# Fitting a minibinder to a YecA family protein

The surface our binder covers, on a YecA family protein from Reinekea, is built mostly from helices, with loops at its edges. It offers nonpolar side chains interspersed with many acidic ones. The binder has 93 residues and meets this surface with its first two helices and the adjoining loops.

Here is the target: MRFTGIPGASDTGDFMSESEQAGIDLQFEDLAELFVKMGSTLSPTYLHGSLTGVLSAGKRMTQEDWVDWALDQMAPTEEIQEAHVTVIQGLYFKTLAELQDEGLSFSLLMPNEDTPMVDRLEALSEWSGSFLGAFGATGVVQETSDMPATLQEILEDLADIAQVDAKSAEDLSSAEDDYIAVAEHVRVSALTVFLEYNEPPANPDDADATVH

And here is the starting binder: LRRFYRQSDRFRRLLRLFARKGNKRGLKVLAEFAKFIDPDDQDDIIDAIREIDSEEFREELIDLLADAADEEDDDSELSQRLRQIVKTFRRRR

Structure prediction before any mutation:
Amino acid sequence: MRFTGIPGASDTGDFMSESEQAGIDLQFEDLAELFVKMGSTLSPTYLHGSLTGVLSAGKRMTQEDWVDWALDQMAPTEEIQEAHVTVIQGLYFKTLAELQDEGLSFSLLMPNEDTPMVDRLEALSEWSGSFLGAFGATGVVQETSDMPATLQEILEDLADIAQVDAKSAEDLSSAEDDYIAVAEHVRVSALTVFLEYNEPPANPDDADATVH
Amino acid sequence: LRRFYRQSDRFRRLLRLFARKGNKRGLKVLAEFAKFIDPDDQDDIIDAIREIDSEEFREELIDLLADAADEEDDDSELSQRLRQIVKTFRRRR
């Protein structure tokens, strides 16, 4: 008869993490409040765009590397707590799951519709720019001319959106409809890039991998 | 100014890309994108769908558009527009 003694079971049970109970519903406003408390001026939109850019390139990070990279971008001035790490890890898993979801649950991490339109347009520009920067930094494509023409057009559109000056927006009377259309354009673009670089192999037999 | 991208042109190019590769998950992306295309460009969308060589691919896209229309309020302009597209391709028997 073999035994494994557990001398202090009550100590482990009392620390069942609040992060397991917090769920994964990571909304912009909650993350923005957290980032401010961490002493970060980075927008959650920027971080989500950069993460999506890496994932869309077909790259995966260990959770240690992801957290390190996220904290480098955030440049927090406050001491990092375990709860902060849990939320950052949650963002990775939620984003990847949404990109992989057959039901197309992926959405941009954006300020809510009660936010001033100038700030929502600025967030679109930030998302597009951080996506492009991170995608390019992966090195998955050495030359833009090596990409399918449609994907080159997507990157050009995202670059144009990233350079939009929200403060110089013209007539605000149609701004909500314009925002919705451009945001969906950005979302579709990200999903298209993801599908291009994350497709399963046509031949799943690894023994014949030399065939490609 | 506002037309720095052409949504109906993007739809056509993505449809060609996904159809050429047989990428059926891409069709779901296109069905979502169709919801946001300018109503004035609906004929361009119909023309793009008509250009698909694969009848299977076209029928699957039309089924996805029909599903999207059913998910919307019956009175909505979007639901009515999507149903009109579907009707264009389902009237033949």

All the structures and effects we discuss are computed predictions, not measurements, and real binding may differ. Each mutant is made from the running best and compared with it. In what follows, residues numbered up to 36 are the binder's, and those from 99 upward are the target's.

## The helices around target His185 and Val188

We begin with F33Y, in the binder's second helix, where phenylalanine rests against target Glu184 and Val188. The mutant is predicted to bind better, and it becomes the running best. Tyrosine stays on Val188, and now both touches His185 and hydrogen-bonds to it. Binder Leu1 and Tyr5 also gain contacts. The likely advantage is that the hydroxyl finds a polar partner while the ring still covers nonpolar surface.

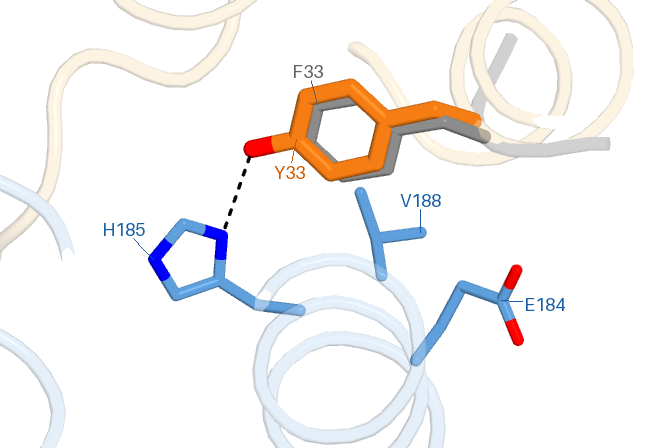
F33Y beside target Glu184, His185 and Val188, with the old side chain in gray, the new one in orange and target residues in blue. Only one of the repeated predictions is pictured each time, with dashes for its possible hydrogen bonds; only those that persist from model to model count as bonds in the text.

Next comes L14K, in the first helix, where leucine touches target Thr150 and Thr192. This mutation is predicted to improve binding, so we carry it forward with Tyr33. The lysine lies against Ile154 and Val188, and binder Arg10, Arg13 and Leu17 pick up contacts nearby. Lys14 forms no salt bridge. Its long hydrocarbon stem may seat the helix better, with the charge suiting a generally acidic neighborhood.

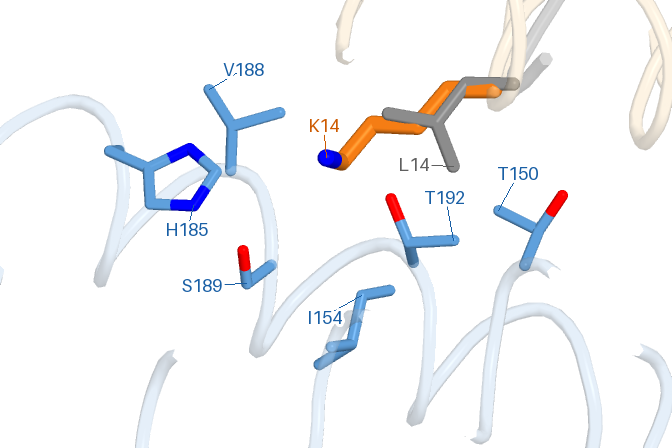
L14K among target Thr150, Ile154, Val188 and Thr192.

F36N puts a small amide in place of a second-helix ring that lies on target Ile180 and Glu184. The mutant is predicted to bind far more weakly, and we leave it behind. Asparagine hydrogen-bonds to Glu184 but loses Ile180. Apparently that polar bond is poor compensation for uncovering a hydrophobic side chain.

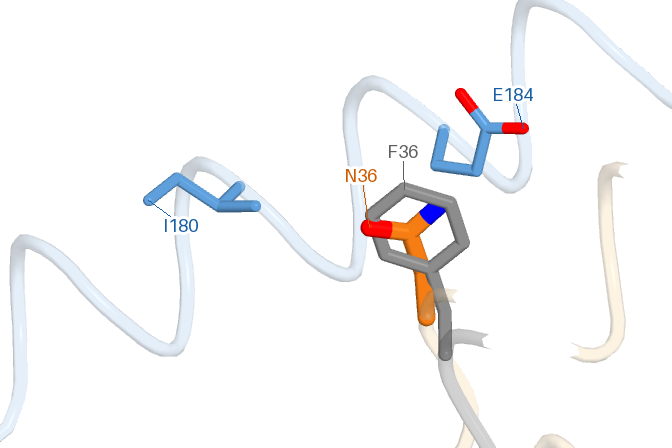
F36N next to target Ile180 and Glu184.

In the first helix, K21S replaces a lysine that forms a salt bridge with target Glu196. Predicted binding is worse, so the lysine stays. Serine makes no lasting contact, and binder Gln7 also loses its hydrogen bond to the backbone of Ala181. Serine presumably lacks both the reach and the charge to engage the glutamate.

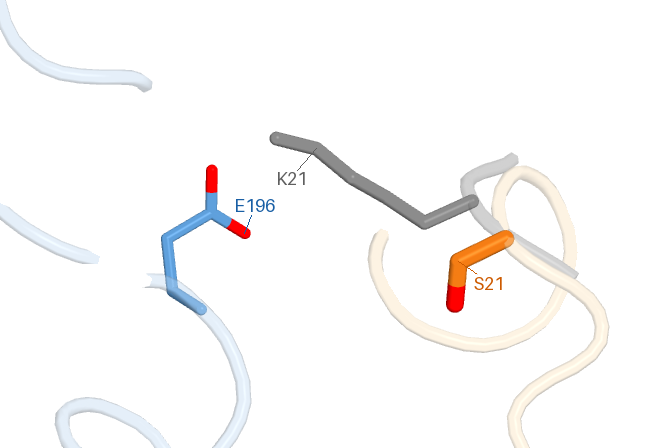
K21S with target Glu196.

Y5H takes us to the binder's opening loop, where tyrosine leans on target His185. The mutation is predicted to impair binding and is dropped. Histidine finds no stable partner, binder Phe4 trades Val164 for His185, and the Gln7 hydrogen bond disappears. This suggests that the larger ring helps position the loop.

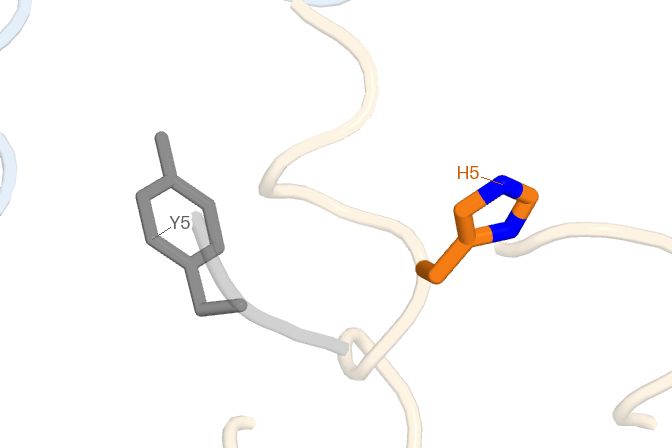
Y5H, with the old binder laid onto the new pose and no target residue close enough to draw.

With Y33F we remove the hydroxyl from the tyrosine that bonds to target His185 and touches Val188, this time with Lys14 present. The mutant is predicted to bind worse, and Tyr33 remains. Phenylalanine keeps Val188 but cannot make the hydrogen bond, while binder Phe4 and Tyr5 lose contacts too. The comparison thus favors the hydroxyl in both backgrounds.

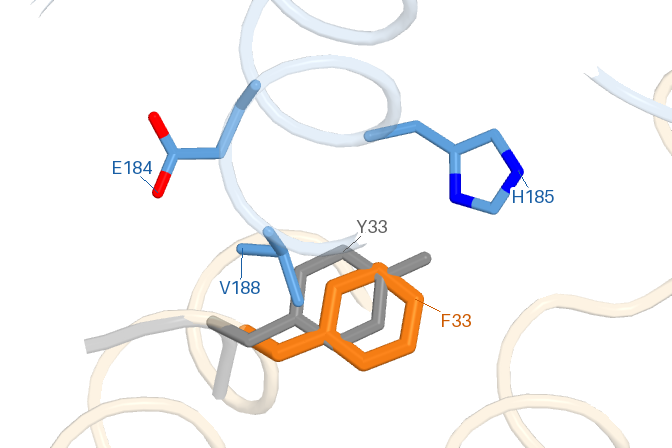
Y33F alongside target Glu184, His185 and Val188.

## The patch around target Leu195, and the binder's loops

F18L exchanges one hydrophobic side chain for another in the first helix, where the ring covers target Thr192 and Leu195. The prediction is for far worse binding, so we keep phenylalanine. The mutant cannot be placed reliably on the target, which leaves no new contacts to interpret. One possibility is that this patch needs a broad, flat face that branched leucine cannot supply.

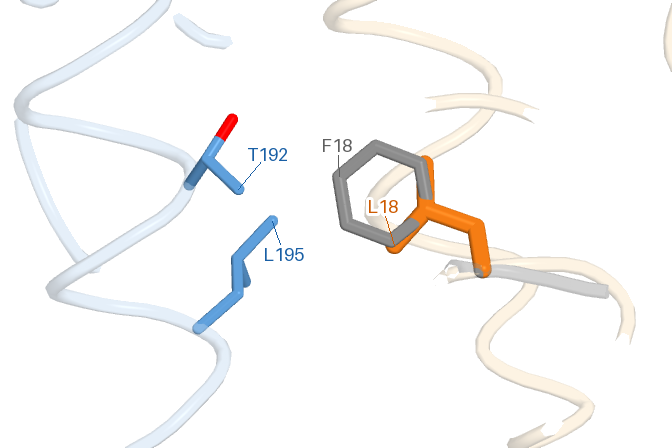
F18L near target Thr192 and Leu195.

R3K changes an opening-loop arginine that has no consistent partner on the target. Predicted binding is about the same, and the running best stands. Lysine does touch target Asp178, but a contact from a presumably flexible loop may be worth little.

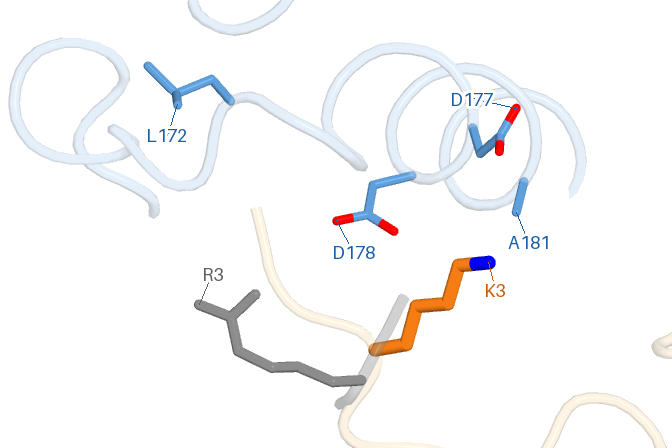
R3K with target Leu172, Asp177, Asp178 and Ala181.

N23E lies in the loop between the binder's first two helices, where asparagine only grazes target Leu195. This mutant is predicted to bind more tightly, and Glu23 joins Tyr33 and Lys14 in the running best. Glutamate settles against Leu195. Meanwhile, binder Arg25 leaves Glu102 and gains hydrogen bonds to the backbone of Leu195 and Asn198, and binder Leu1 reaches Asp178. Adding an acid near an acidic surface seems unpromising, so the benefit may come from the longer side chain and the repositioned arginine.

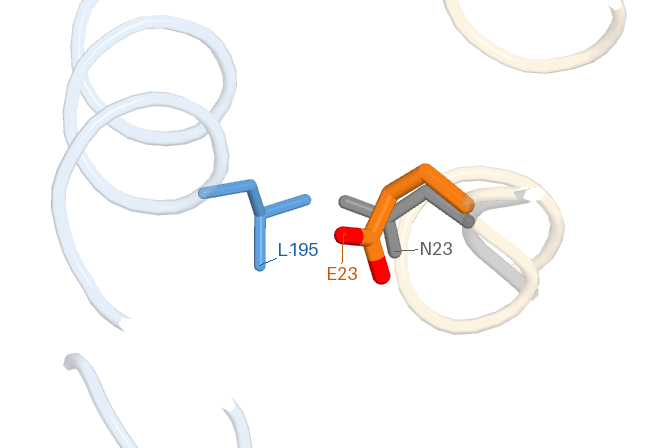
N23E beside target Leu195.

R25K alters that same arginine, in the second helix, which touches target Leu195 and Pro200 besides making those backbone bonds. The mutation is predicted to impair binding severely, and it is discarded. Lysine still touches Leu195 but bonds to the backbone of Leu99 and Gln100 instead. New salt bridges from binder Lys21 and Lys28 do not rescue it. Charge alone seems insufficient here: arginine's flat guanidinium group can donate hydrogen bonds in a geometry that lysine cannot copy.

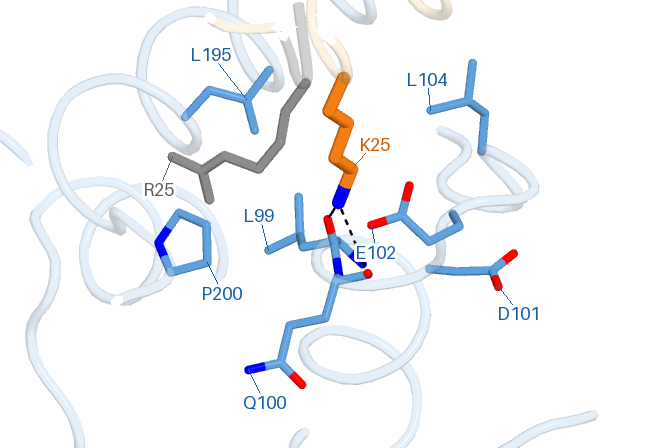
R25K amid target Leu99, Gln100, Leu195 and Pro200.

Back in the opening loop, F4N removes a ring that contacts target Ile161 and Val182. The mutant is predicted to bind about as well as the running best, which keeps Phe4. Asparagine has no regular partner, and binder Leu1 loses Asp178. The contacts do not explain why these losses cost so little.

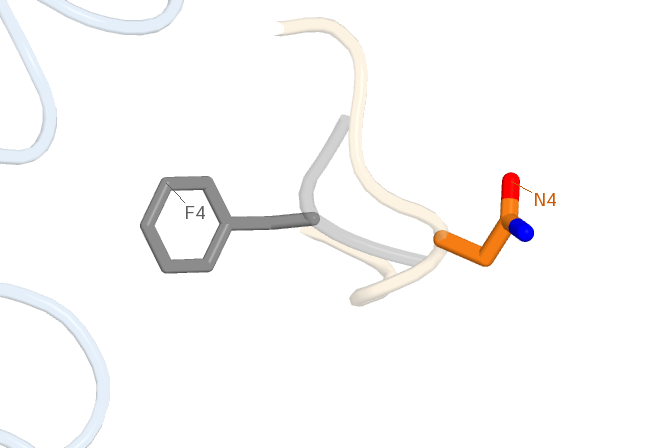
F4N, with the old binder superimposed on the new pose and no target residue near enough to show.

## The flanks, by target Pro148, Pro200 and Leu104

L17S shortens a first-helix leucine that sits against target Pro148 and Thr150. We get weaker predicted binding and retain leucine. Serine only brushes Thr150, and binder Lys21 fits less closely against Glu196. Farther off, binder Glu32 comes near the like-charged Glu184. Serine is probably too short to cover this flank.

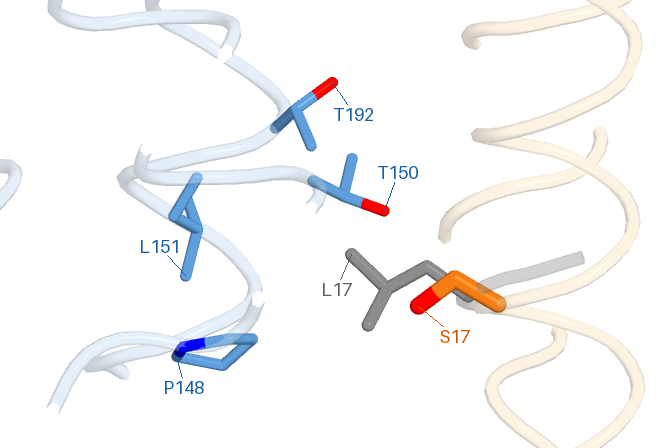
L17S with target Pro148, Thr150, Leu151 and Thr192.

R25L substitutes a nonpolar side chain for the arginine that touches Pro200 and bonds to the target backbone at Leu195 and Asn198. This mutant is predicted to bind much worse, so Arg25 stays. Leucine contacts Glu102 and Leu195, but its side chain cannot donate hydrogen bonds. Binder Gln7, Lys14 and Lys21 lose contacts, although Arg3 gains a salt bridge. Together with the lysine mutant, this points to arginine's particular backbone bonds as the important feature.

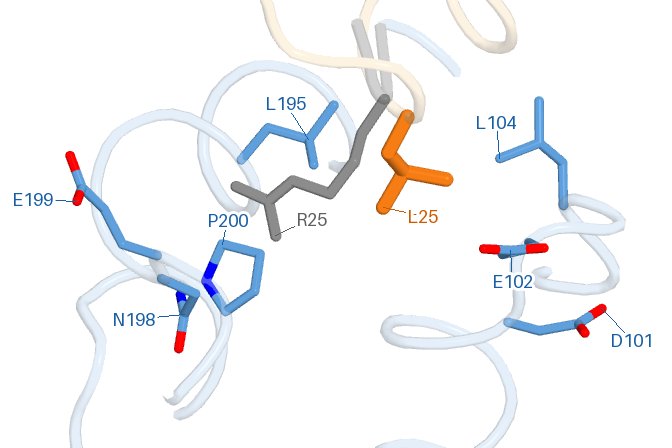
R25L among target Glu102, Leu195, Asn198 and Pro200.

E32Q neutralizes a second-helix glutamate that rests on target Leu104. Predicted binding is essentially unchanged, and the mutation is not adopted. Glutamine makes only glancing contact with Leu104, while binder Val29 shifts from Leu104 to Gly103. The negative charge appears to matter little at this position.

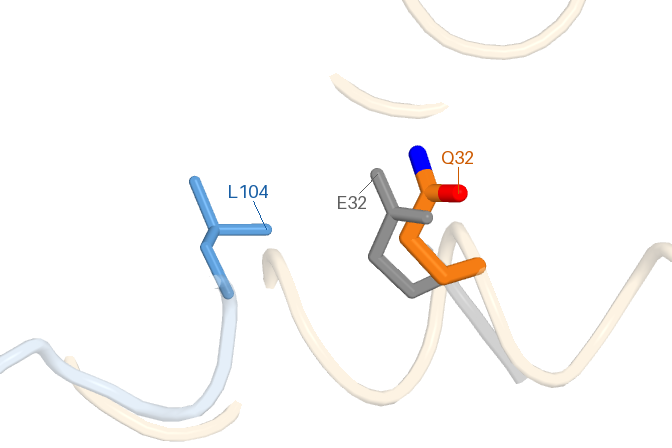
E32Q next to target Leu104.

L17R puts a long, charged side chain where leucine meets target Pro148 and Thr150. The mutant is predicted to bind about equally well, so the running best holds. Arginine preserves both contacts and adds a salt bridge to Glu196, while binder Lys21 loses its close fit against that glutamate. Those changes may cancel. Taken with serine, this suggests that position 17 needs enough hydrocarbon to cover the patch, which arginine's stem can provide.

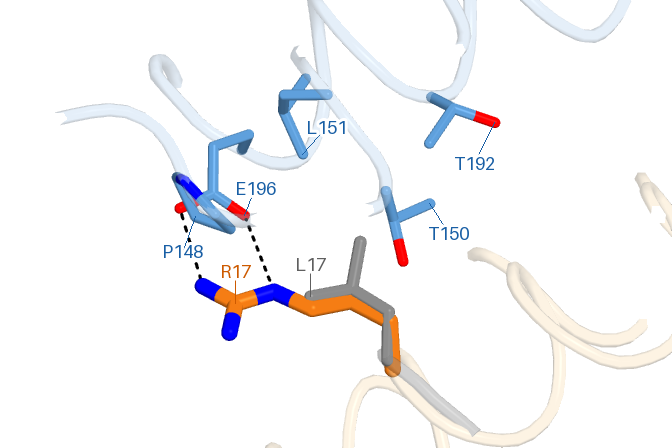
L17R beside target Pro148, Thr150 and Glu196.

## The target helix from Ile180 to Val188

F36R introduces a positive charge where phenylalanine lies across target Ile180 and Glu184. Binding is predicted to be far weaker, and we keep the ring. We might imagine a salt bridge to Glu184, but no dependable arrangement of the complex emerges, so contacts cannot tell us the cause. Since asparagine also fares badly, the site probably prefers a large hydrophobic group.

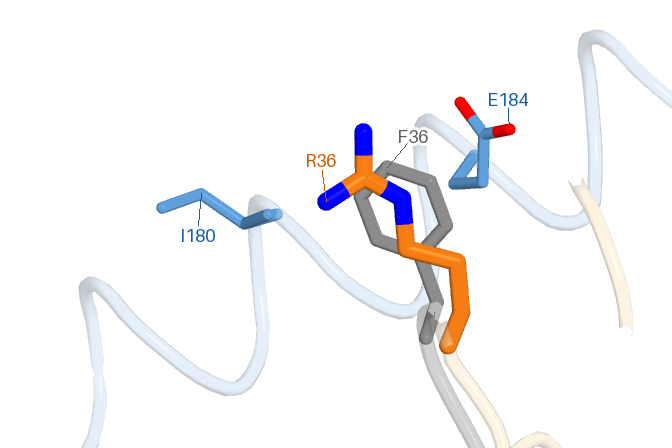
F36R with target Ile180 and Glu184.

Y33S keeps a hydroxyl but removes the ring, at the position where tyrosine touches target His185 and Val188 and hydrogen-bonds to the histidine. The mutation is predicted to impair binding greatly and is set aside. Serine scarcely reaches Val188 and loses His185. The binder also loses the Gln7 hydrogen bond and the salt bridge from Arg10 to Glu153. The ring likely both fills the space and delivers the hydroxyl to its partner.

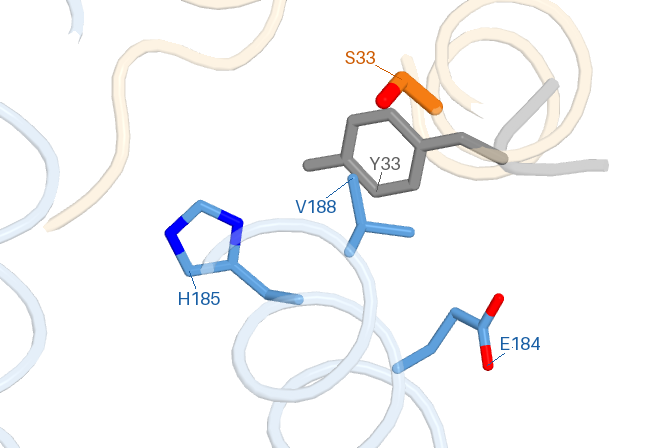
Y33S near target Glu184, His185 and Val188.

## The interface as a whole

The overall best design carries F33Y, L14K and N23E. It is predicted to bind far better than the starting binder, and its interface is modelled with confidence.

Its sequence is: LRRFYRQSDRFRRKLRLFARKGEKRGLKVLAEYAKFIDPDDQDDIIDAIREIDSEEFREELIDLLADAADEEDDDSELSQRLRQIVKTFRRRR

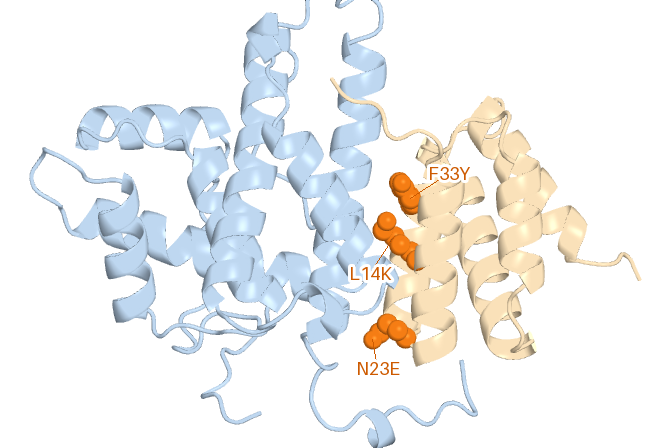
The whole final complex, with the target in pale blue, the binder in pale orange and the side chains changed by L14K, N23E and F33Y as orange spheres.

So what does this target want from a binder? The predictions favor aromatic side chains along the target helix that runs through His185: binder Phe36 on Ile180 and Glu184, Tyr33 on His185 and Val188, and Phe18 on Thr192 and Leu195. At position 33, ring and hydroxyl both count. They also favor arginine at 25, bonded to the target backbone at Leu195 and Asn198, with glutamate close by at 23.

Along the binder's first helix, the predictions favor long side chains: lysine at 14 against Ile154 and Val188, leucine or arginine at 17 over Pro148 and Thr150, and lysine at 21 paired with Glu196. Binder Arg10 and Arg13 form salt bridges in the acidic patch around target Glu153, although no mutant tests them directly. Positions 3, 4 and 32 tolerate the substitutions tried, while position 5 prefers tyrosine to histidine.

The predictions argue against shrinking positions 17, 21 or 33 to serine, and against trading the ring at 36 for a polar or charged group. They also warn against assuming that similar residues are interchangeable, since leucine for Phe18 and lysine for Arg25 each bring a large loss in predicted binding.